Side-chain edits to a nanobody against a DUF2750 domain-containing protein

The site on this target, a DUF2750 domain-containing protein from Bacillales, mixes numerous acidic side chains with nonpolar ones across helix, strand and loop. Covering such a surface displaces water from charged groups, a cost that a binder must repay through new interactions. All structures and binding outcomes described here were computational predictions, and none was measured experimentally.

Target sequence: MKFIKKIMLNRPAEKRLVYFYSMVATDEQVWLLENKHGDLFVTEGDEDYEFLLPVWPSRSFAEMEAANLKKSYKAFNMPLSQFIDHLLVDLEEDGGAAAIFPSEKDTMVQTRKEIKEIIDQMND

Starting nanobody: QVQLQESGGGLVQAGGSLRLSCTTSGFTLNDYNLSWFRQAPGEEREFVGRIRPRLGRTRYADSVKGRFTISRDNAKNTFYLQMNSLKTEDTAVYYCAARNILTHEDYWGQGTQVTVSS

This is the structural model for those sequences.
Amino acid sequence: MKFIKKIMLNRPAEKRLVYFYSMVATDEQVWLLENKHGDLFVTEGDEDYEFLLPVWPSRSFAEMEAANLKKSYKAFNMPLSQFIDHLLVDLEEDGGAAAIFPSEKDTMVQTRKEIKEIIDQMND
Amino acid sequence: QVQLQESGGGLVQAGGSLRLSCTTSGFTLNDYNLSWFRQAPGEEREFVGRIRPRLGRTRYADSVKGRFTISRDNAKNTFYLQMNSLKTEDTAVYYCAARNILTHEDYWGQGTQVTVSS
Repeated sequence: MKFIKKIMLNRPAEKRLVYFYSMVATDEQVWLLENKHGDLFVTEGDEDYEFLLPVWPSRSFAEMEAANLKKSYKAFNMPLSQFIDHLLVDLEEDGGAAAIFPSEKDTMVQTRKEIKEIIDQMND
Repeated sequence: QVQLQESGGGLVQAGGSLRLSCTTSGFTLNDYNLSWFRQAPGEEREFVGRIRPRLGRTRYADSVKGRFTISRDNAKNTFYLQMNSLKTEDTAVYYCAARNILTHEDYWGQGTQVTVSS
């Protein structure tokens, strides 16, 4: 179980992005991390975004990341529709974007528009 | 039943300070994005500032940056707008608002008048 998941984490960000979309379109859920106070785990932004919100395709991948963090976080899930139509709207109003299935090496950043377009195409 | 009520409005001289409170009931503050808006006579309601507790983000309109601060007290179910270095153009009815982060349902207070005299 952990060995197979470590293989997936070592794949390029583009492959992890494809896996992310296949999982969240099927499960209609997105996984995040939150601490005991309900604060979502966010990371430092880049030249394009003020901060990033990491998201995972499953509970187990989110928990694997949580185990690597100094602070205590736990997996938290929300409906895909609320993620796209509500949380991502809020995120982008404050200059943030989603970091999809991140790894130590690389991560693809996606906007609400990109995510919504791909999900809409998969539901056709 | 979700309710919001502003308090702390009044008359203040330019350069002065005032703190508005928004007392809430029927919800947990951390589940909501918490905002202040204002509306001067004959104008559209304008954004003043917002705190998003679960994202850890705070944003202010350019016109109030550095002068206004939003804070909250979860134990009292209350959030605040601290207004410093007030100007006559800050005269308006101030409204607090809360938006549920999951449903995006909006709730508004009734408004409190702030008048800044020269």

Residues are numbered sequentially along each chain, without an antibody numbering scheme. Each trial edited the current lead, the best nanobody up to that point, and was compared with it.

Trial 1. The mutant R52S/R57E had diminished predicted binding. In CDR2, binder R52 had formed salt bridges with target D90, E93 and D94, whereas serine offered only a hydrogen bond to D94. Binder E57 still lay against target F51 and D94, but brought a like charge near E50, the arginine's former partner. Either edit could have hurt on this acidic surface.

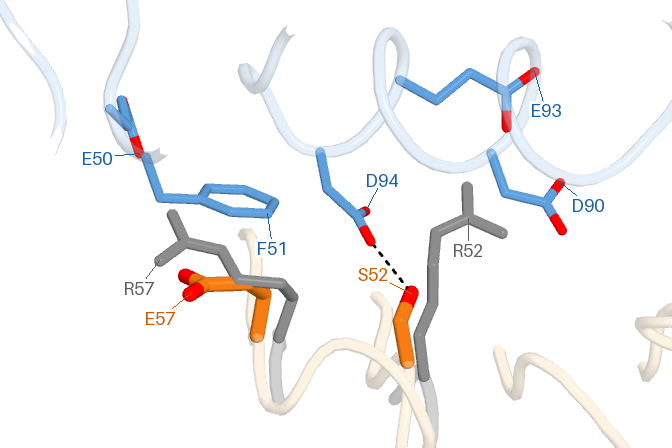
R52S and R57E, with old side chains in gray, new ones in orange, and target E50, F51, D90, E93 and D94 in blue. In every panel, a dashed line is a polar contact in that particular model; the discussion ignores those that don't recur across predictions.

Trial 2. The effect of R50K with H104V on predicted binding was strongly detrimental. Lysine moved the salt bridge of CDR2 position 50 from target D94 to E93. In CDR3, binder H104 had rested against target H86, V89 and D90, hydrogen bonding to D90 and the H86 backbone. Valine, which has no polar side-chain atoms, kept only the packing against H86. The share of each edit was unresolved.

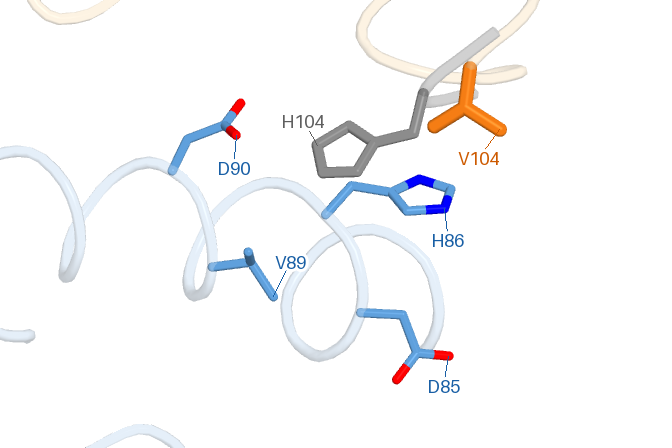
H104V with target D85, H86, V89 and D90.

Trial 3. For T103N with H104A, the computed consequence for complex formation was a loss. Binder position 103 only grazed target H86 before and after. Alanine at 104 gave up the histidine's hydrogen bonds and nearly all its packing, making it the likelier cause, although it was not tested alone.

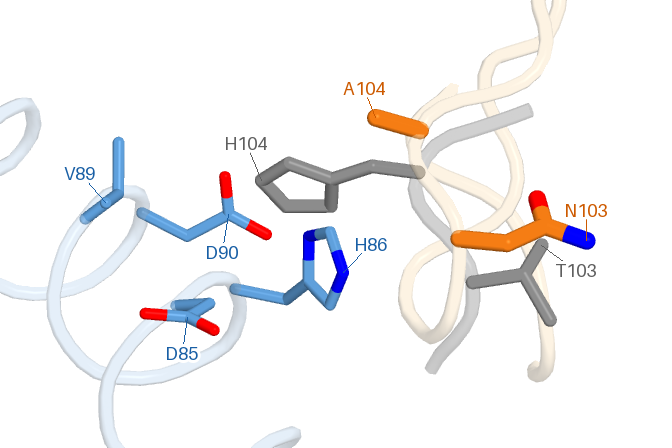
H104A and T103N with target D85, H86, V89 and D90.

Trial 4. With R50Q, predicted binding weakened. The neutral glutamine lost the salt bridge to target D94 and found no lasting contact. Elsewhere, binder R57 lost its bridge to target E50, while binder R59 gained one to target E93, apparently without making up the difference.

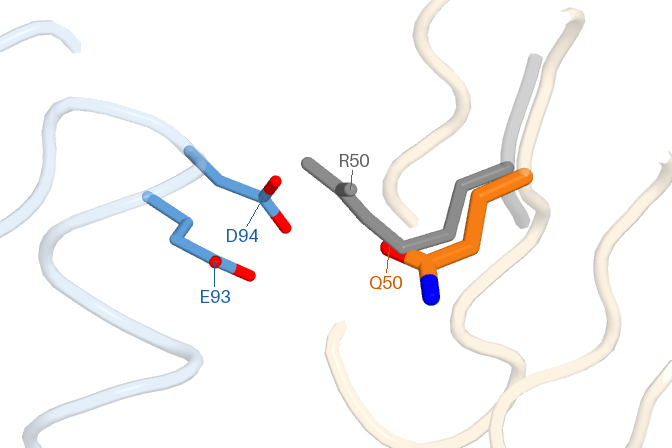
R50Q with target E93 and D94.

Trial 5. N30S and H104G, within the binding loops, disfavored modelled binding. In CDR1, serine lost the asparagine's hydrogen bond to the backbone of target H37. Glycine removed the ring that had engaged target H86, V89 and D90. A new backbone hydrogen bond from binder T103 to target H86 evidently did not compensate for the combined losses.

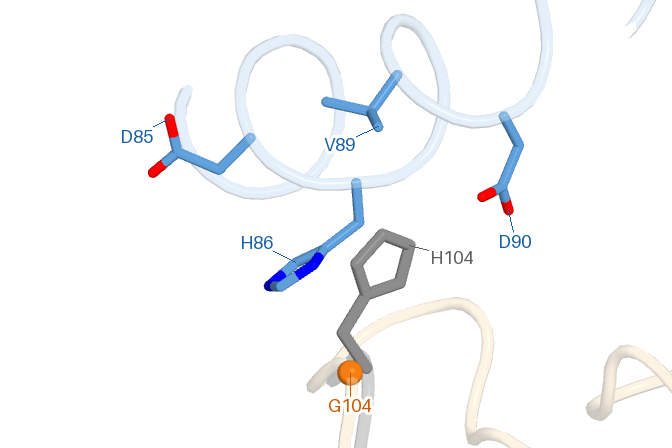
H104G with target D85, H86, V89 and D90.

Trial 6. R57N with T103S appeared detrimental to predicted binding. Binder N57 stayed against target F51 and D94 and added a hydrogen bond to D94, but lacked the salt bridge to E50. Binder position 103 remained marginal to target H86, so the loss of arginine's charge or reach seemed the more probable cause.

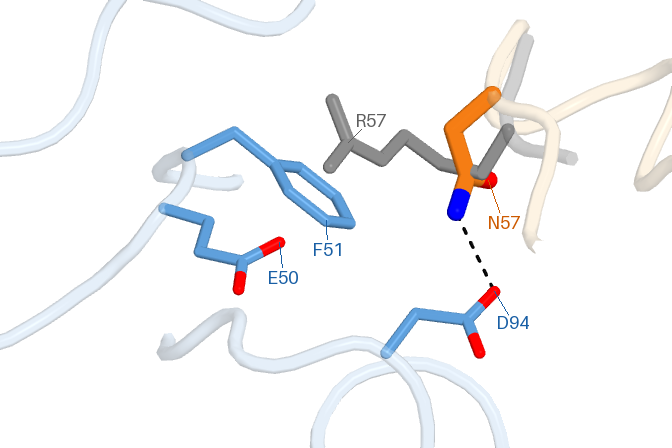
R57N with target E50, F51 and D94.

Trial 7. The mutant H104N showed diminished computed binding. Asparagine still packed against target H86, but lost the hydrogen bonds and the packing against V89 and D90. This single edit suggested that polarity alone was insufficient, and that a ring helped to cover the helix and position a hydrogen-bonding group.

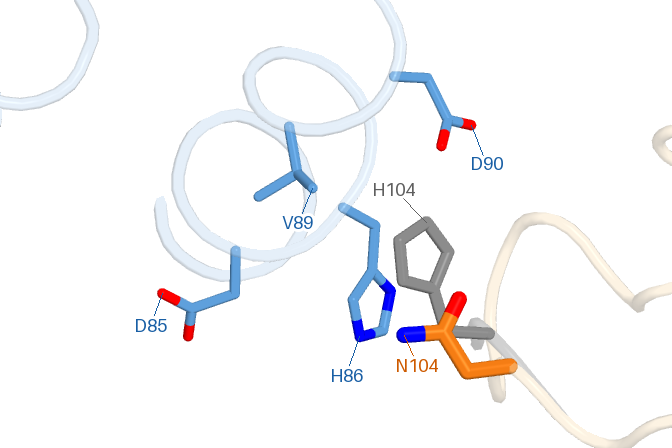
H104N with target D85, H86, V89 and D90.

Trial 8. The effect of G56Q on predicted binding was favorable. The CDR2 glycine had made no persistent contact, whereas glutamine lay against target D39 and hydrogen bonded to the backbone of L40. Reaching this loop with a neutral amide apparently outweighed the loss of the salt bridge between binder R57 and target E50. The variant became the current lead.

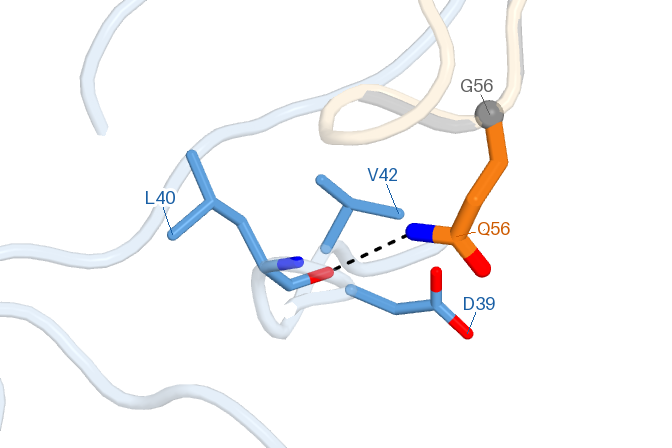
G56Q with target D39, L40 and V42.

Trial 9. For R50S, the predicted consequence for complex formation was a large loss. The salt bridge to target D94 disappeared, and serine made no stable contact in its place. Together with trial 4, this suggested that the position needed a long, positively charged side chain to reach the carboxylate.

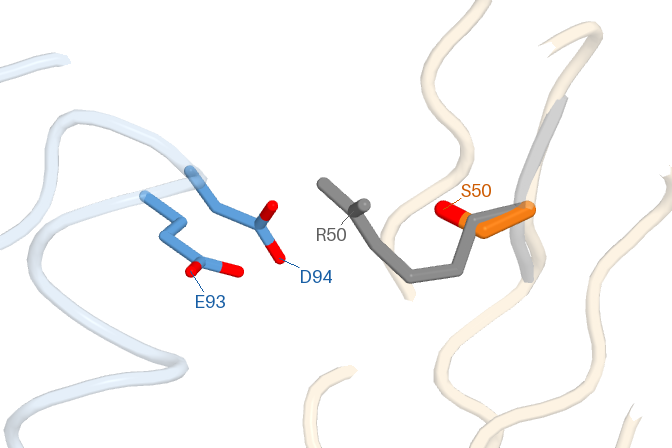
R50S with target E93 and D94.

Trial 10. With N30G and R50N, modelled binding weakened. Binder G30 lost the hydrogen bond to the target H37 backbone, and binder N50 merely brushed target D94, where arginine had formed a salt bridge. The result agreed with the other replacements of R50, although the contacts did not explain why it was milder than R50S.

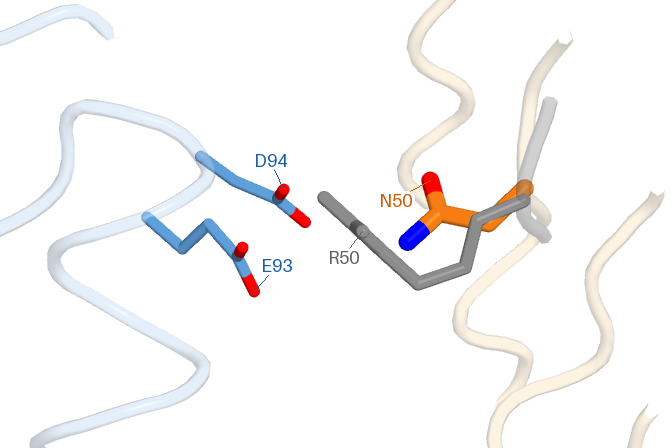
R50N with target E93 and D94.

Trial 11. R57N alone, within CDR2, disfavored predicted binding. Asparagine again retained the packing against target F51 and D94 and gained a hydrogen bond to D94. The current lead already lacked the bridge to target E50, so direct contacts did not explain the decline. Longer-range attraction between arginine and the acidic surface may have mattered.

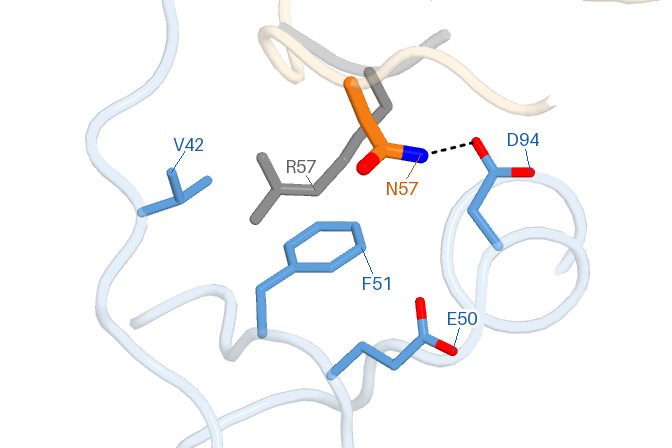
R57N with target V42, E50, F51 and D94.

Trial 12. R52G with L55Y appeared severely detrimental to predicted binding. In the current lead, binder R52 bridged target D90, E93 and D94, and binder L55 nestled against target L87, D90 and L91. The variant could not be placed reliably on the target, so its contacts were unknown. Lost charge, the bulk of tyrosine, or both may have been responsible.

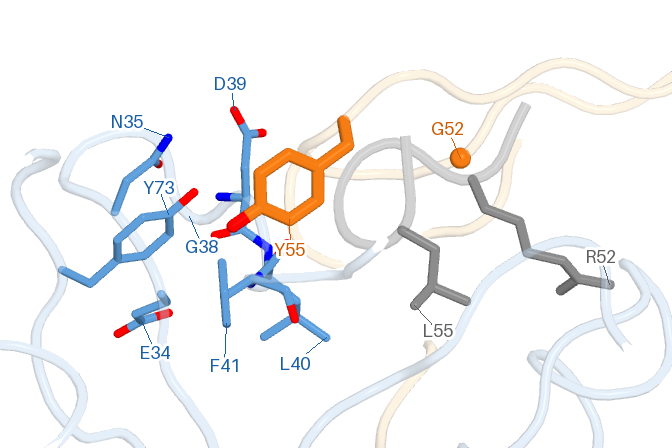
L55Y and R52G, superimposed on the earlier design's pose, with target E34, N35, G38, D39, L40, F41 and Y73.

Trial 13. The mutant L102S/H104Y had enhanced predicted binding. Binder S102 preserved the leucine's backbone hydrogen bond to target H86. Tyrosine, like histidine, hydrogen bonded to target D90 and the H86 backbone, and it packed against H86 and D90 rather than H86 and V89. A polar aromatic ring thus seemed to suit this helix, although neither edit could be credited alone. Both were carried into the current lead.

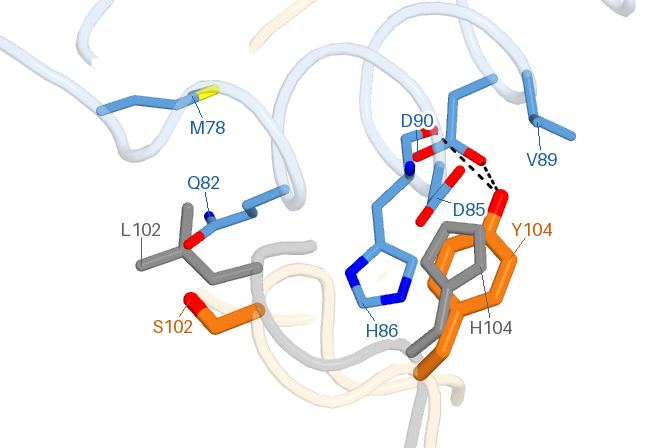
H104Y and L102S with target M78, Q82, D85, H86, V89 and D90.

Trial 14. The effect of Y104Q on computed binding was detrimental. Glutamine kept only the packing against target H86, losing the hydrogen bonds and the contact with D90. Binder R52 also ceased to pack against target D94. As in trial 7, an amide seemed a poor substitute for a rigid polar ring.

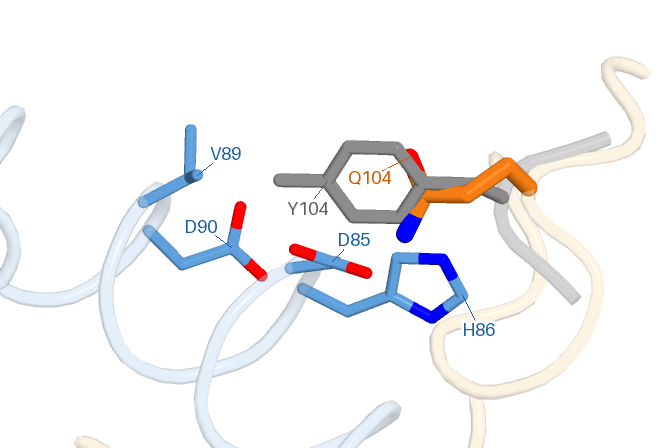
Y104Q with target D85, H86, V89 and D90.

Trial 15. For the reversion Q56G, the predicted consequence for complex formation was a loss. The packing against target D39 and the hydrogen bond to the L40 backbone both vanished, supporting the inference that they underlay the gain in trial 8.

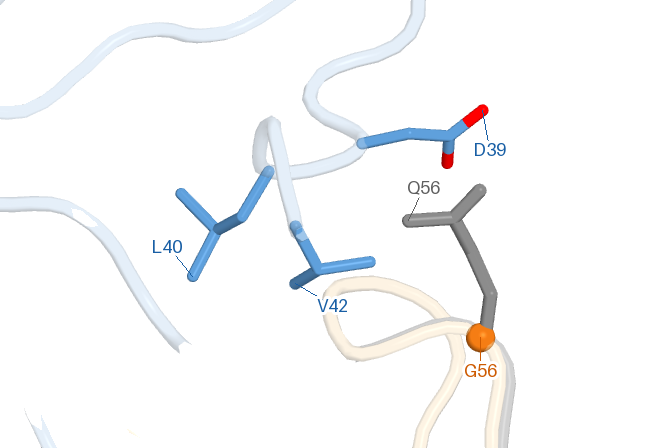
Q56G with target D39, L40 and V42.

Trial 16. With N30K, predicted binding held roughly steady. Lysine gave up the hydrogen bond to the target H37 backbone and only skimmed H37 and G38, while binder R52 lost its packing against target D94. Either the hydrogen bond contributed little or the added charge offset its loss. The edit was not retained.

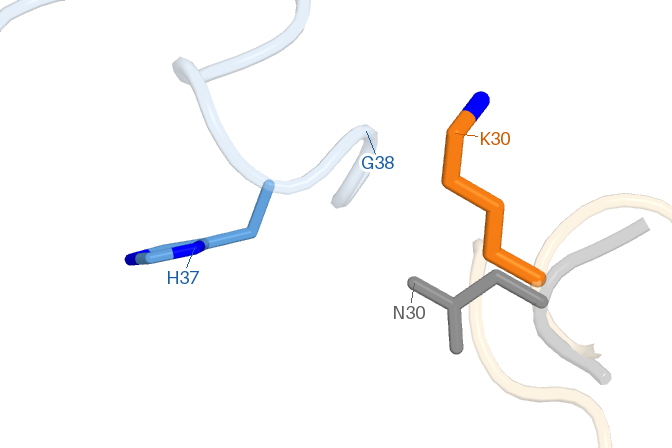
N30K with target H37 and G38.

Trial 17. The reversions Q56G and Y104H, within CDR2 and CDR3, disfavored modelled binding. Glycine again released target D39 and L40. Histidine kept the tyrosine's hydrogen bonds, with packing shifted from target D90 to V89. Because Q56G alone had also been unfavorable, this trial did not establish that tyrosine was superior to histidine.

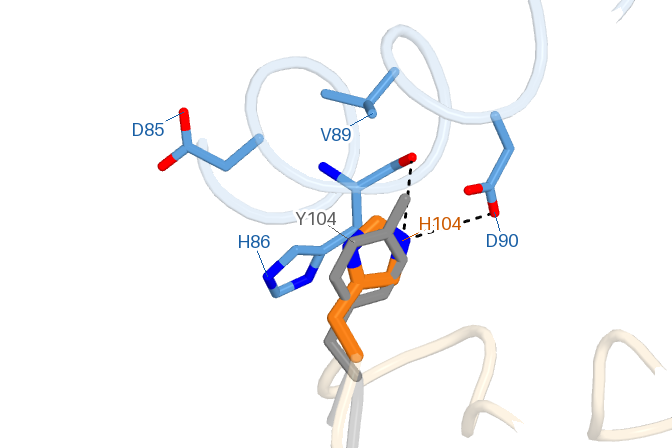
Y104H with target D85, H86, V89 and D90.

Trial 18. I101W appeared beneficial to predicted binding. The CDR3 isoleucine had made only glancing contact with target Q82 and H86, whereas tryptophan packed against target F76, M78 and L87. Its broad indole ring probably buried a nonpolar patch between strand and helix that isoleucine could not reach. Binder R50 also gained a salt bridge to target E93, and binder R54 gained packing against target G38. The edit was retained.

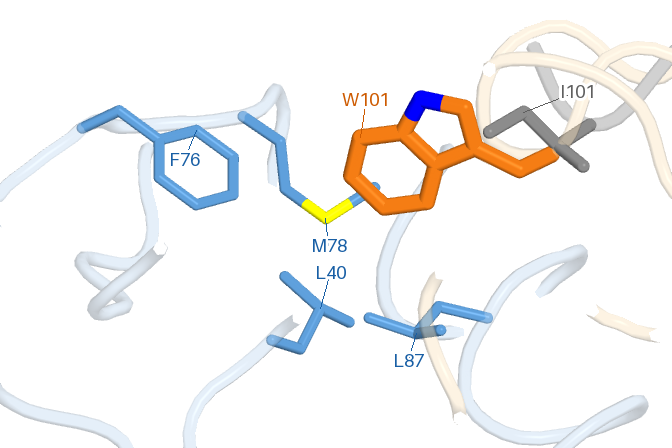
I101W with target L40, F76, M78 and L87.

The best design overall carried G56Q, I101W, L102S and H104Y. Its predicted binding was far better than that of the starting nanobody, and its interface was modelled with confidence.

Final nanobody: QVQLQESGGGLVQAGGSLRLSCTTSGFTLNDYNLSWFRQAPGEEREFVGRIRPRLQRTRYADSVKGRFTISRDNAKNTFYLQMNSLKTEDTAVYYCAARNWSTYEDYWGQGTQVTVSS

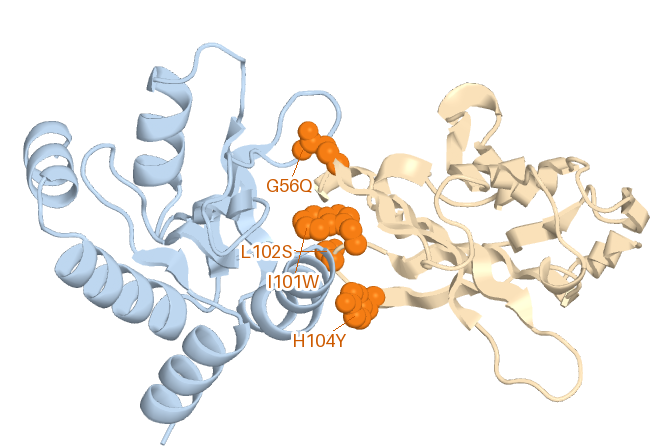
The final complex, with the target in pale blue, the binder in pale orange and the side chains that differ from the start as orange spheres.

The predictions favored a binder that met the target's acidic helix with arginines. Binder R50 and R52 together paired with target D90, E93 and D94, and arginine was preferred to asparagine at binder position 57 even without a salt bridge. Around these, the predictions favored a glutamine at 56 reaching the target L40 backbone, a large aromatic residue at 101 covering target F76, M78 and L87, and a hydrogen-bonding ring, tyrosine or histidine, at 104 against target H86 and D90.

Binder N33, R54, L55 and R59 also contacted the target, but none was edited alone, so their requirements remained open. Binder position 102 bonded through the backbone with either leucine or serine, and position 30 tolerated lysine. The changes to avoid, by these predictions, were neutral or acidic replacements for the tested arginines, glycine at 56, and small or amide side chains at 104.